Antibody Fv variants against cytochrome b-c1 complex subunit 7

The target is cytochrome b-c1 complex subunit 7 from green plants (Viridiplantae).

Target sequence: MTSLLKQVALPVFNSLATTYRSVVGAKLAKYGLRFDDLQDPLKDEDVAEALRRLPPDVVVARNCRLRRALDLSCKHEALPKDLLEKQTPELSYLQDVLNEVRAERRERAQLGAPAPYTRIYYD

Starting Fv, numbered sequentially along each chain: VH: QVQLVQSGAEVKKPGASVKVSCKGSGYIFLVNDIHWVRQAPGQRLEWIGEIHLLHNEAKYNQKFKGRVTLTVDISASTAYMELSSLRSEDTAVYYCAREAFSPYHYDPVDIWGQGTLVTVSS VL: DVVMTQSPLSLPVTPGEPASISCRSSQSVVDTRGNNRLNWYLQKPGQSPQLLIYGASNRASGVPDRFSGSGSGTDFTLKISRVEAEDVGVYYCMQDRHSPFTFGQGTKVEIK

Folding the sequences together gives this model.
């Protein structure tokens, strides 16, 4: 886009993105979720690799949050108010590792290397 | 303006399937879960099920288990209900409806689509 | 399934006069946080349902203050203090505490 469009449109776009994140963040907090919890390793192999690199206790905590959220939604409940106020939906645990994984994939593509992660070698 | 717009009326034969679409606009679609309800002629409203958009999980009224599938396409802001093995008693107006969202109270179903007439005739 | 029972099923009214609709559930509809998960909808002729009251007593946005809801546990009432011509239609109570969610039979309100 042109430089003028960025100078005029960017503050409006950032305000809309902030509003979107605030509203979605509130929904996530109601179920005790974080934004990073929505990343799906079955749909994105970079997410799958990033999750493999994370410390096991971080992955266990993620899985506990996901199980709790499913239980709450099935019961049409939300976190109790005292726990709800303590939620940090925007606290990232995955993005740094995910960025590293994606940077490595881009570097391999620049160098013309074959994909190192074949999906079919799993049984 | 918040609204749900459904696909048009359908005429089906017994044993067929129907897929009704429900497009949301005027709000952030991801945060408002979607319910499906039907109303046969002269009958009360009957809840079919719901789909939780954040984790893409559906919950069904047992009456319809095995015949109904609820899905969603977040990028298109559209929810779908597919009902299979249709019978004449499935003739009804089918509604989608959104669940309101508030961080501090329970969320009722608040906005309804216009309804989709599905007619099942031999 | 929770059975929702409305009374009366037909309610002819004179404009300007009050109306009252009863709803009873076969089980308590109180959730773990103390909310009465009982909602009232109006379906005007040829239209889809619209939310009037949620949580037994909270008016939905844009609903006139002549509509009020009360009750707790299993017994609930919708009141219209002064019925207007635009209030005609079928009124449904609905519980969303227990799956499957269930509706009452409906109360047809019409001008006599």

All structures and binding changes described here are computed predictions, not laboratory measurements.

1. In mutant VH I28Y, predicted target binding is diminished relative to the starting Fv, the first parent sequence. VH I28, in CDR-H1, rests against Y20 and V23 on a target helix. With tyrosine there, the Fv cannot be placed reliably, so the new contacts are unknown. The larger, more polar ring may fit poorly on a patch that suits a compact aliphatic side chain. Isoleucine stays.

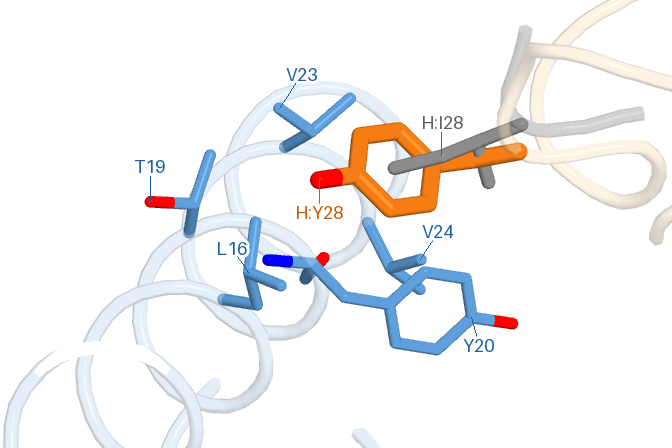
VH I28Y is shown with the old side chain in gray, the new one in orange, and target L16, T19, Y20, V23 and V24 in blue. The close-ups each come from a single predicted structure, whose polar contacts are dashed; the text follows the consensus of the predictions, so the two can differ.

2. The modelled interface for VH V31L is likely worse than that of the parent sequence. This CDR-H1 valine nestles against target V23, V24 and K27, and its backbone hydrogen-bonds to K27. The leucine variant has no dependable binding geometry. One possible reason is that a longer side chain holds the loop away from the helix, disturbing the packing and the backbone bond together. The substitution is dropped.

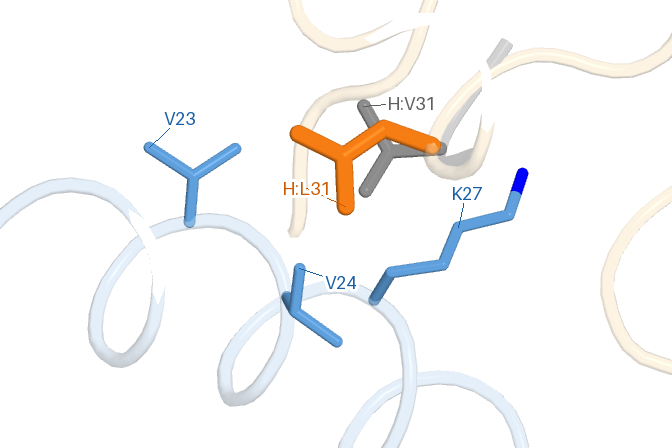
VH V31L is laid onto the parent pose beside target V23, V24 and K27.

3. The VH D33Y variant is expected to lose affinity for the target. In the parent sequence, this CDR-H1 aspartate forms a salt bridge with target K27. Tyrosine removes the negative charge and adds considerable bulk, and the resulting complex is too uncertain to read contacts from. Either change could account for the loss. Aspartate is retained.

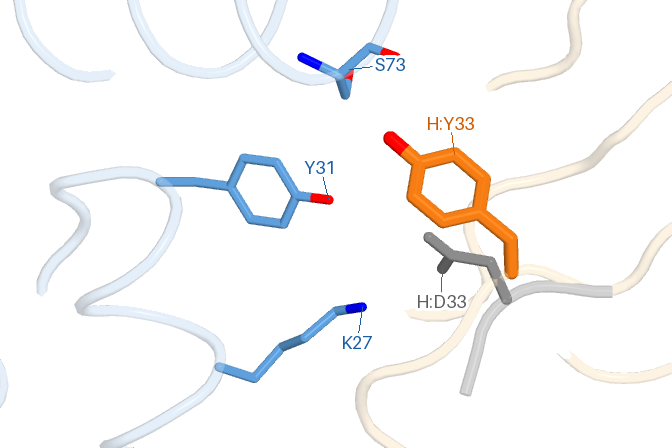
VH D33Y is laid onto the parent pose with target K27, Y31 and S73.

4. In mutant VH E57Y, predicted target binding is enhanced. The CDR-H2 glutamate only grazes target L70 and C74, whereas tyrosine lies against both. These helical residues offer a nonpolar surface, which probably suits an aromatic ring better than a carboxylate that is costly to remove from water. VH E57Y enters the parent sequence.

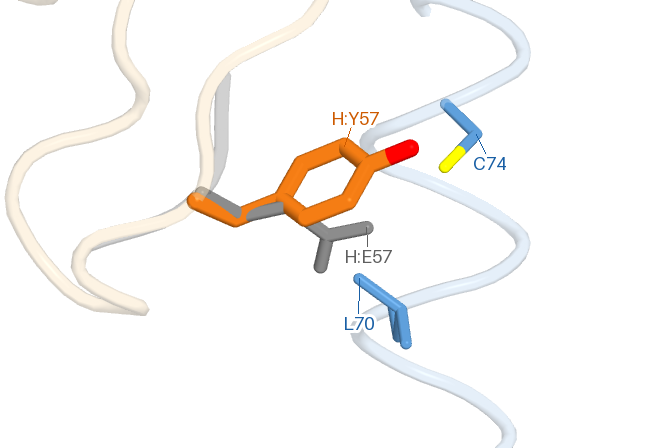
VH E57Y is shown beside target L70 and C74.

5. For VL T32K, the computed interface is likely far worse than that of the parent sequence. The threonine, in CDR-L1, hydrogen-bonds to E77 in a target loop. Lysine could in principle pair with that glutamate, yet the variant yields no trustworthy placement. A plausible reading is that the spacing suits a short hydroxyl side chain, and that opposite charge cannot make up for excess length. Threonine stays.

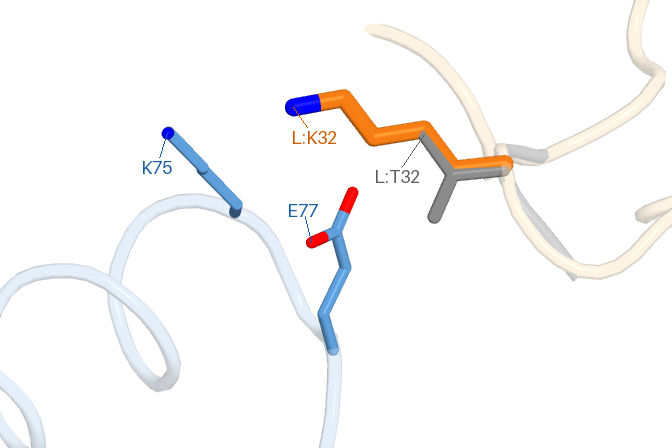
VL T32K is laid onto the parent pose near target K75 and E77.

6. The VL R37Y variant is predicted to keep roughly the affinity of the parent sequence. This CDR-L1 arginine hydrogen-bonds to the backbone of target H76, a residue that tyrosine hardly reaches. A second hydrogen bond, from VL R33 to the backbone of target A78, also disappears. Losing both at little cost suggests that neither contributes much. The substitution is not carried forward.

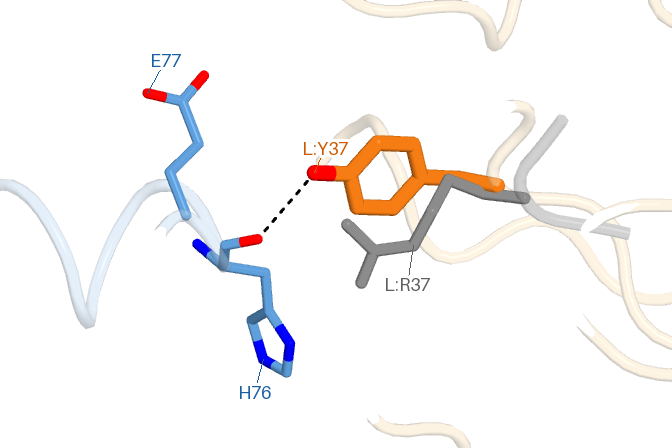
VL R37Y is shown with target H76 and E77.

7. In mutant VH F101W, modelled target binding is greatly diminished. The CDR-H3 phenylalanine lies across target A26, K27 and K30, where the lysines' methylene groups can provide a nonpolar surface. Tryptophan leaves the orientation of the Fv unresolved. Since both residues are aromatic, the likely difficulty is the size or shape of the indole. Phenylalanine is retained.

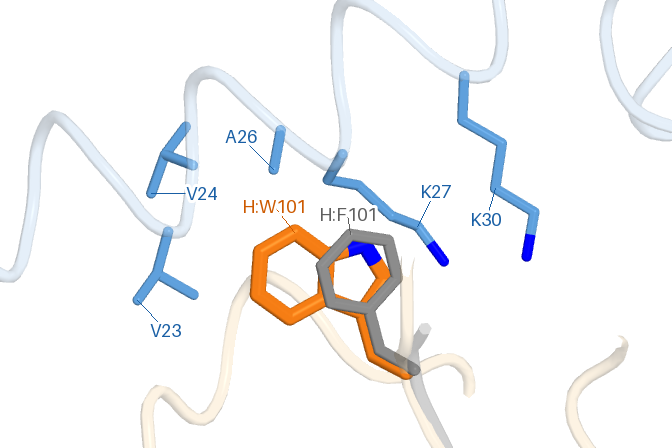
VH F101W is laid onto the parent pose with target V23, V24, A26, K27 and K30.

8. The predicted interface for VL R33Q is likely better than that of the parent sequence. At this CDR-L1 position, arginine and glutamine both hydrogen-bond to the backbone of target A78, so the contacts do not explain the gain. A shorter, neutral side chain may simply be easier to accommodate. VL R33Q joins VH E57Y in the parent sequence.

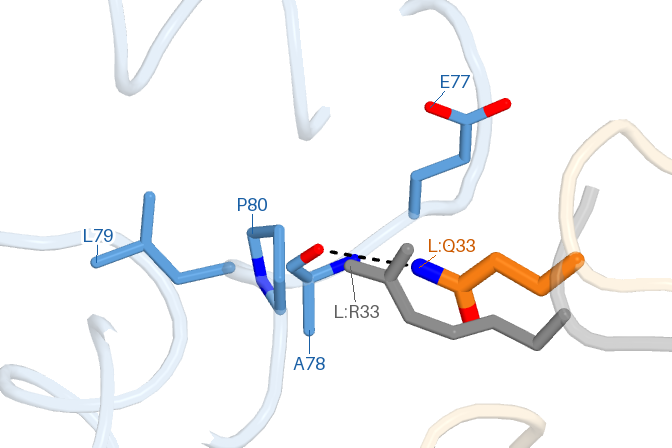
VL R33Q is shown alongside target E77, A78, L79 and P80.

9. The VH H105T variant is expected to hold about the same affinity as the parent sequence. The CDR-H3 histidine makes only marginal contact with target K30, while threonine hydrogen-bonds to it through the main chain, an interaction that needs no particular side chain. Elsewhere, VH E99 and VL R37 gain hydrogen bonds to target H76. These additions bring no clear benefit, and histidine stays.

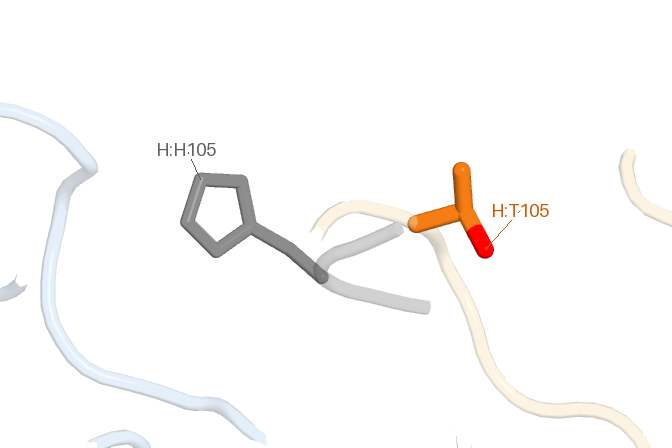
VH H105T is shown with the parent Fv laid onto the new pose and no target residue near enough to draw.

10. In mutant VH Y57F, computed target binding is essentially preserved. Phenylalanine covers target L70 and C74 as the CDR-H2 tyrosine does, and the hydrogen bonds from VH E99 and VL R37 to target H76 appear again. The hydroxyl seems dispensable, which points to the ring as the source of the gain in variant 4. The parent sequence keeps tyrosine.

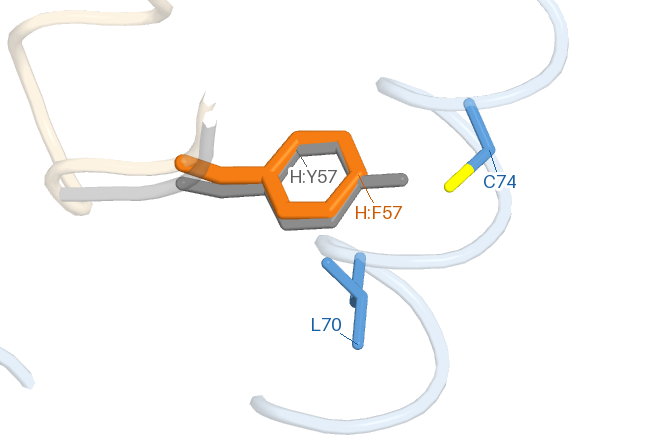
VH Y57F is shown next to target L70 and C74.

11. For VH H52L, the modelled interface is likely far better than that of the parent sequence. This CDR-H2 histidine contacts target S73, and leucine reaches both S73 and C74. Nearby, VH H55 gains packing against target L70 and VH K59 against target C74. Replacing the polar ring with an aliphatic side chain may let the whole loop settle more snugly on the helix. VH E99 also gains a hydrogen bond to target H76, although that bond brings no evident advantage in variants 9 and 10. VH H52L is carried forward.

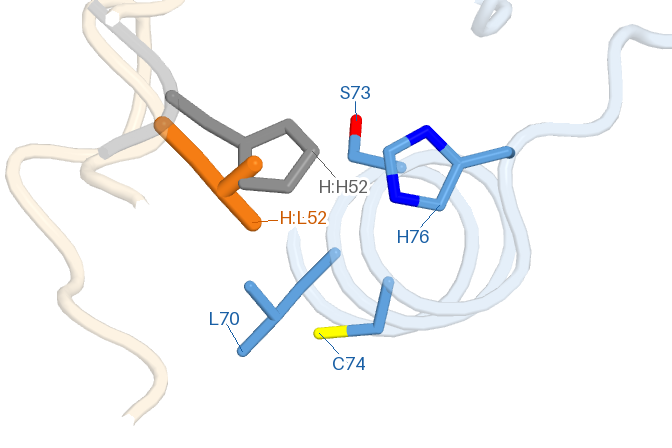
VH H52L is shown with target L70, S73, C74 and H76.

12. The VH I28L variant is predicted to lose affinity for the target. Leucine meets the same target residues as the CDR-H1 isoleucine, Y20 and V23, so the contacts offer no explanation. Taken with variant 1, the result suggests that hydrophobicity alone is insufficient and that the beta-branched shape of isoleucine matters. The parent sequence is unchanged.

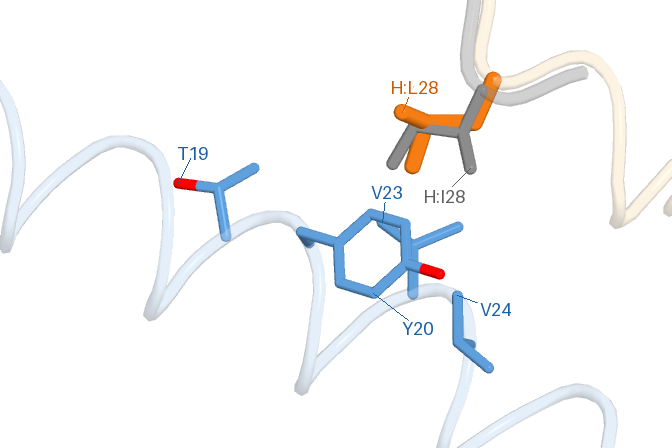
VH I28L is shown beside target T19, Y20, V23 and V24.

13. In mutant VH H55F, predicted target binding is broadly preserved. The CDR-H2 histidine sits against target A69 and L70 and hydrogen-bonds to S73. Phenylalanine gives up that bond but spreads over target L33, A69, L70 and S73. The wider packing may roughly offset the lost polar contact. Histidine is retained.

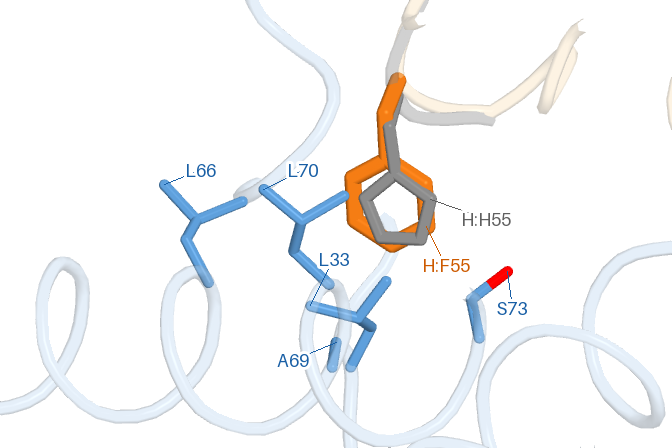
VH H55F is shown among target L33, L66, A69, L70 and S73.

14. The computed interface for VH E99D is likely on a par with that of the parent sequence. The CDR-H3 glutamate hydrogen-bonds to target H76, which aspartate, one methylene shorter, only brushes. VL F101 also loses its packing against that histidine. Meanwhile, VL Q33 gains contact with target E77 and regains its bond to the A78 backbone, and VL D31 comes close to the like charge of target E77. These shifts may cancel, or each may matter little. Glutamate stays.

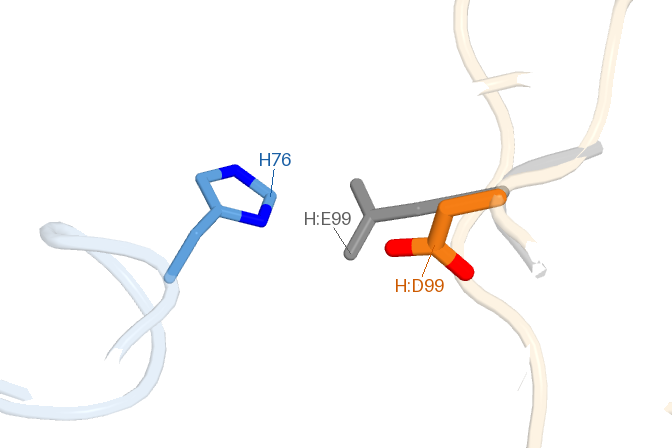
VH E99D is shown with target H76.

15. The VL T32S variant is expected to keep about the affinity of the parent sequence. Serine preserves the CDR-L1 hydrogen bond to target E77, so the methyl group of threonine appears unnecessary. Set beside the lysine of variant 5, this supports a preference for a short hydrogen-bond donor. The substitution is not adopted.

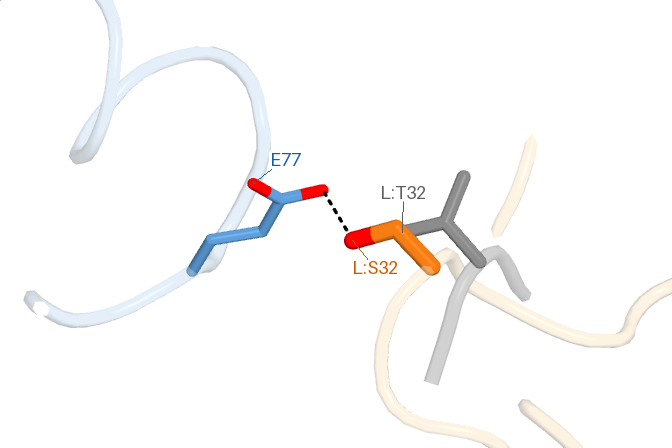
VL T32S is shown beside target E77.

The best design overall combines VH H52L, VH E57Y and VL R33Q. It is predicted to bind far better than the starting Fv, and its interface is modelled with confidence.

Final Fv: VH: QVQLVQSGAEVKKPGASVKVSCKGSGYIFLVNDIHWVRQAPGQRLEWIGEILLLHNYAKYNQKFKGRVTLTVDISASTAYMELSSLRSEDTAVYYCAREAFSPYHYDPVDIWGQGTLVTVSS VL: DVVMTQSPLSLPVTPGEPASISCRSSQSVVDTQGNNRLNWYLQKPGQSPQLLIYGASNRASGVPDRFSGSGSGTDFTLKISRVEAEDVGVYYCMQDRHSPFTFGQGTKVEIK

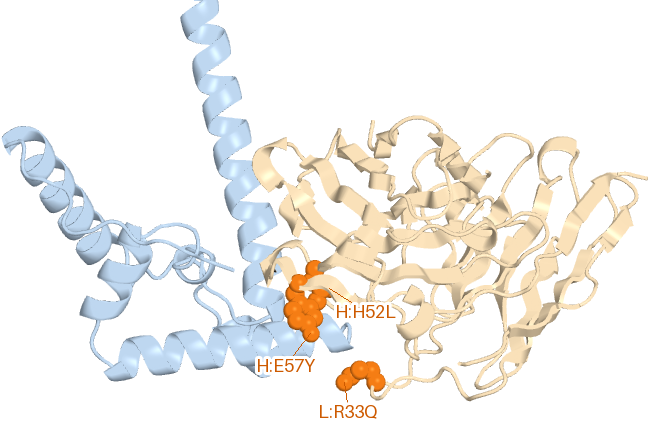
The final complex is shown with the target in pale blue, the Fv in pale orange, and the side chains of VH L52, VH Y57 and VL Q33 as orange spheres.

The predictions favor a binder that covers two helical patches of the target with VH. On the patch from target A69 to C74, they favor nonpolar packing from CDR-H2: leucine at VH 52, which gives the largest gain, and tyrosine or phenylalanine at VH 57. VH 55 accepts histidine or phenylalanine, and VH K59, which is not varied, adds packing and a hydrogen bond to the backbone of target C74.

On the patch from target Y20 to K30, they favor closely fitted hydrophobic residues: isoleucine at VH 28, valine at VH 31 and phenylalanine at VH 101. The unvaried VH L30 and L54 extend this packing, while target K30 receives a salt bridge from VH D107 and backbone hydrogen bonds from VH S102 and H105. Aspartate is preferred to tyrosine at VH 33, although its salt bridge is absent from the final model.

Around the target loop, VH E50, VH E99 and VL F101 meet H76, though the last two contacts appear replaceable. The predictions favor threonine or serine at VL 32, facing target E77, and glutamine over arginine at VL 33, despite its lack of a clear contact in the final model. They argue against lysine at VL 32, histidine at VH 52, glutamate at VH 57, leucine at VH 28, and the bulkier replacements tried at VH 28, 31, 33 and 101.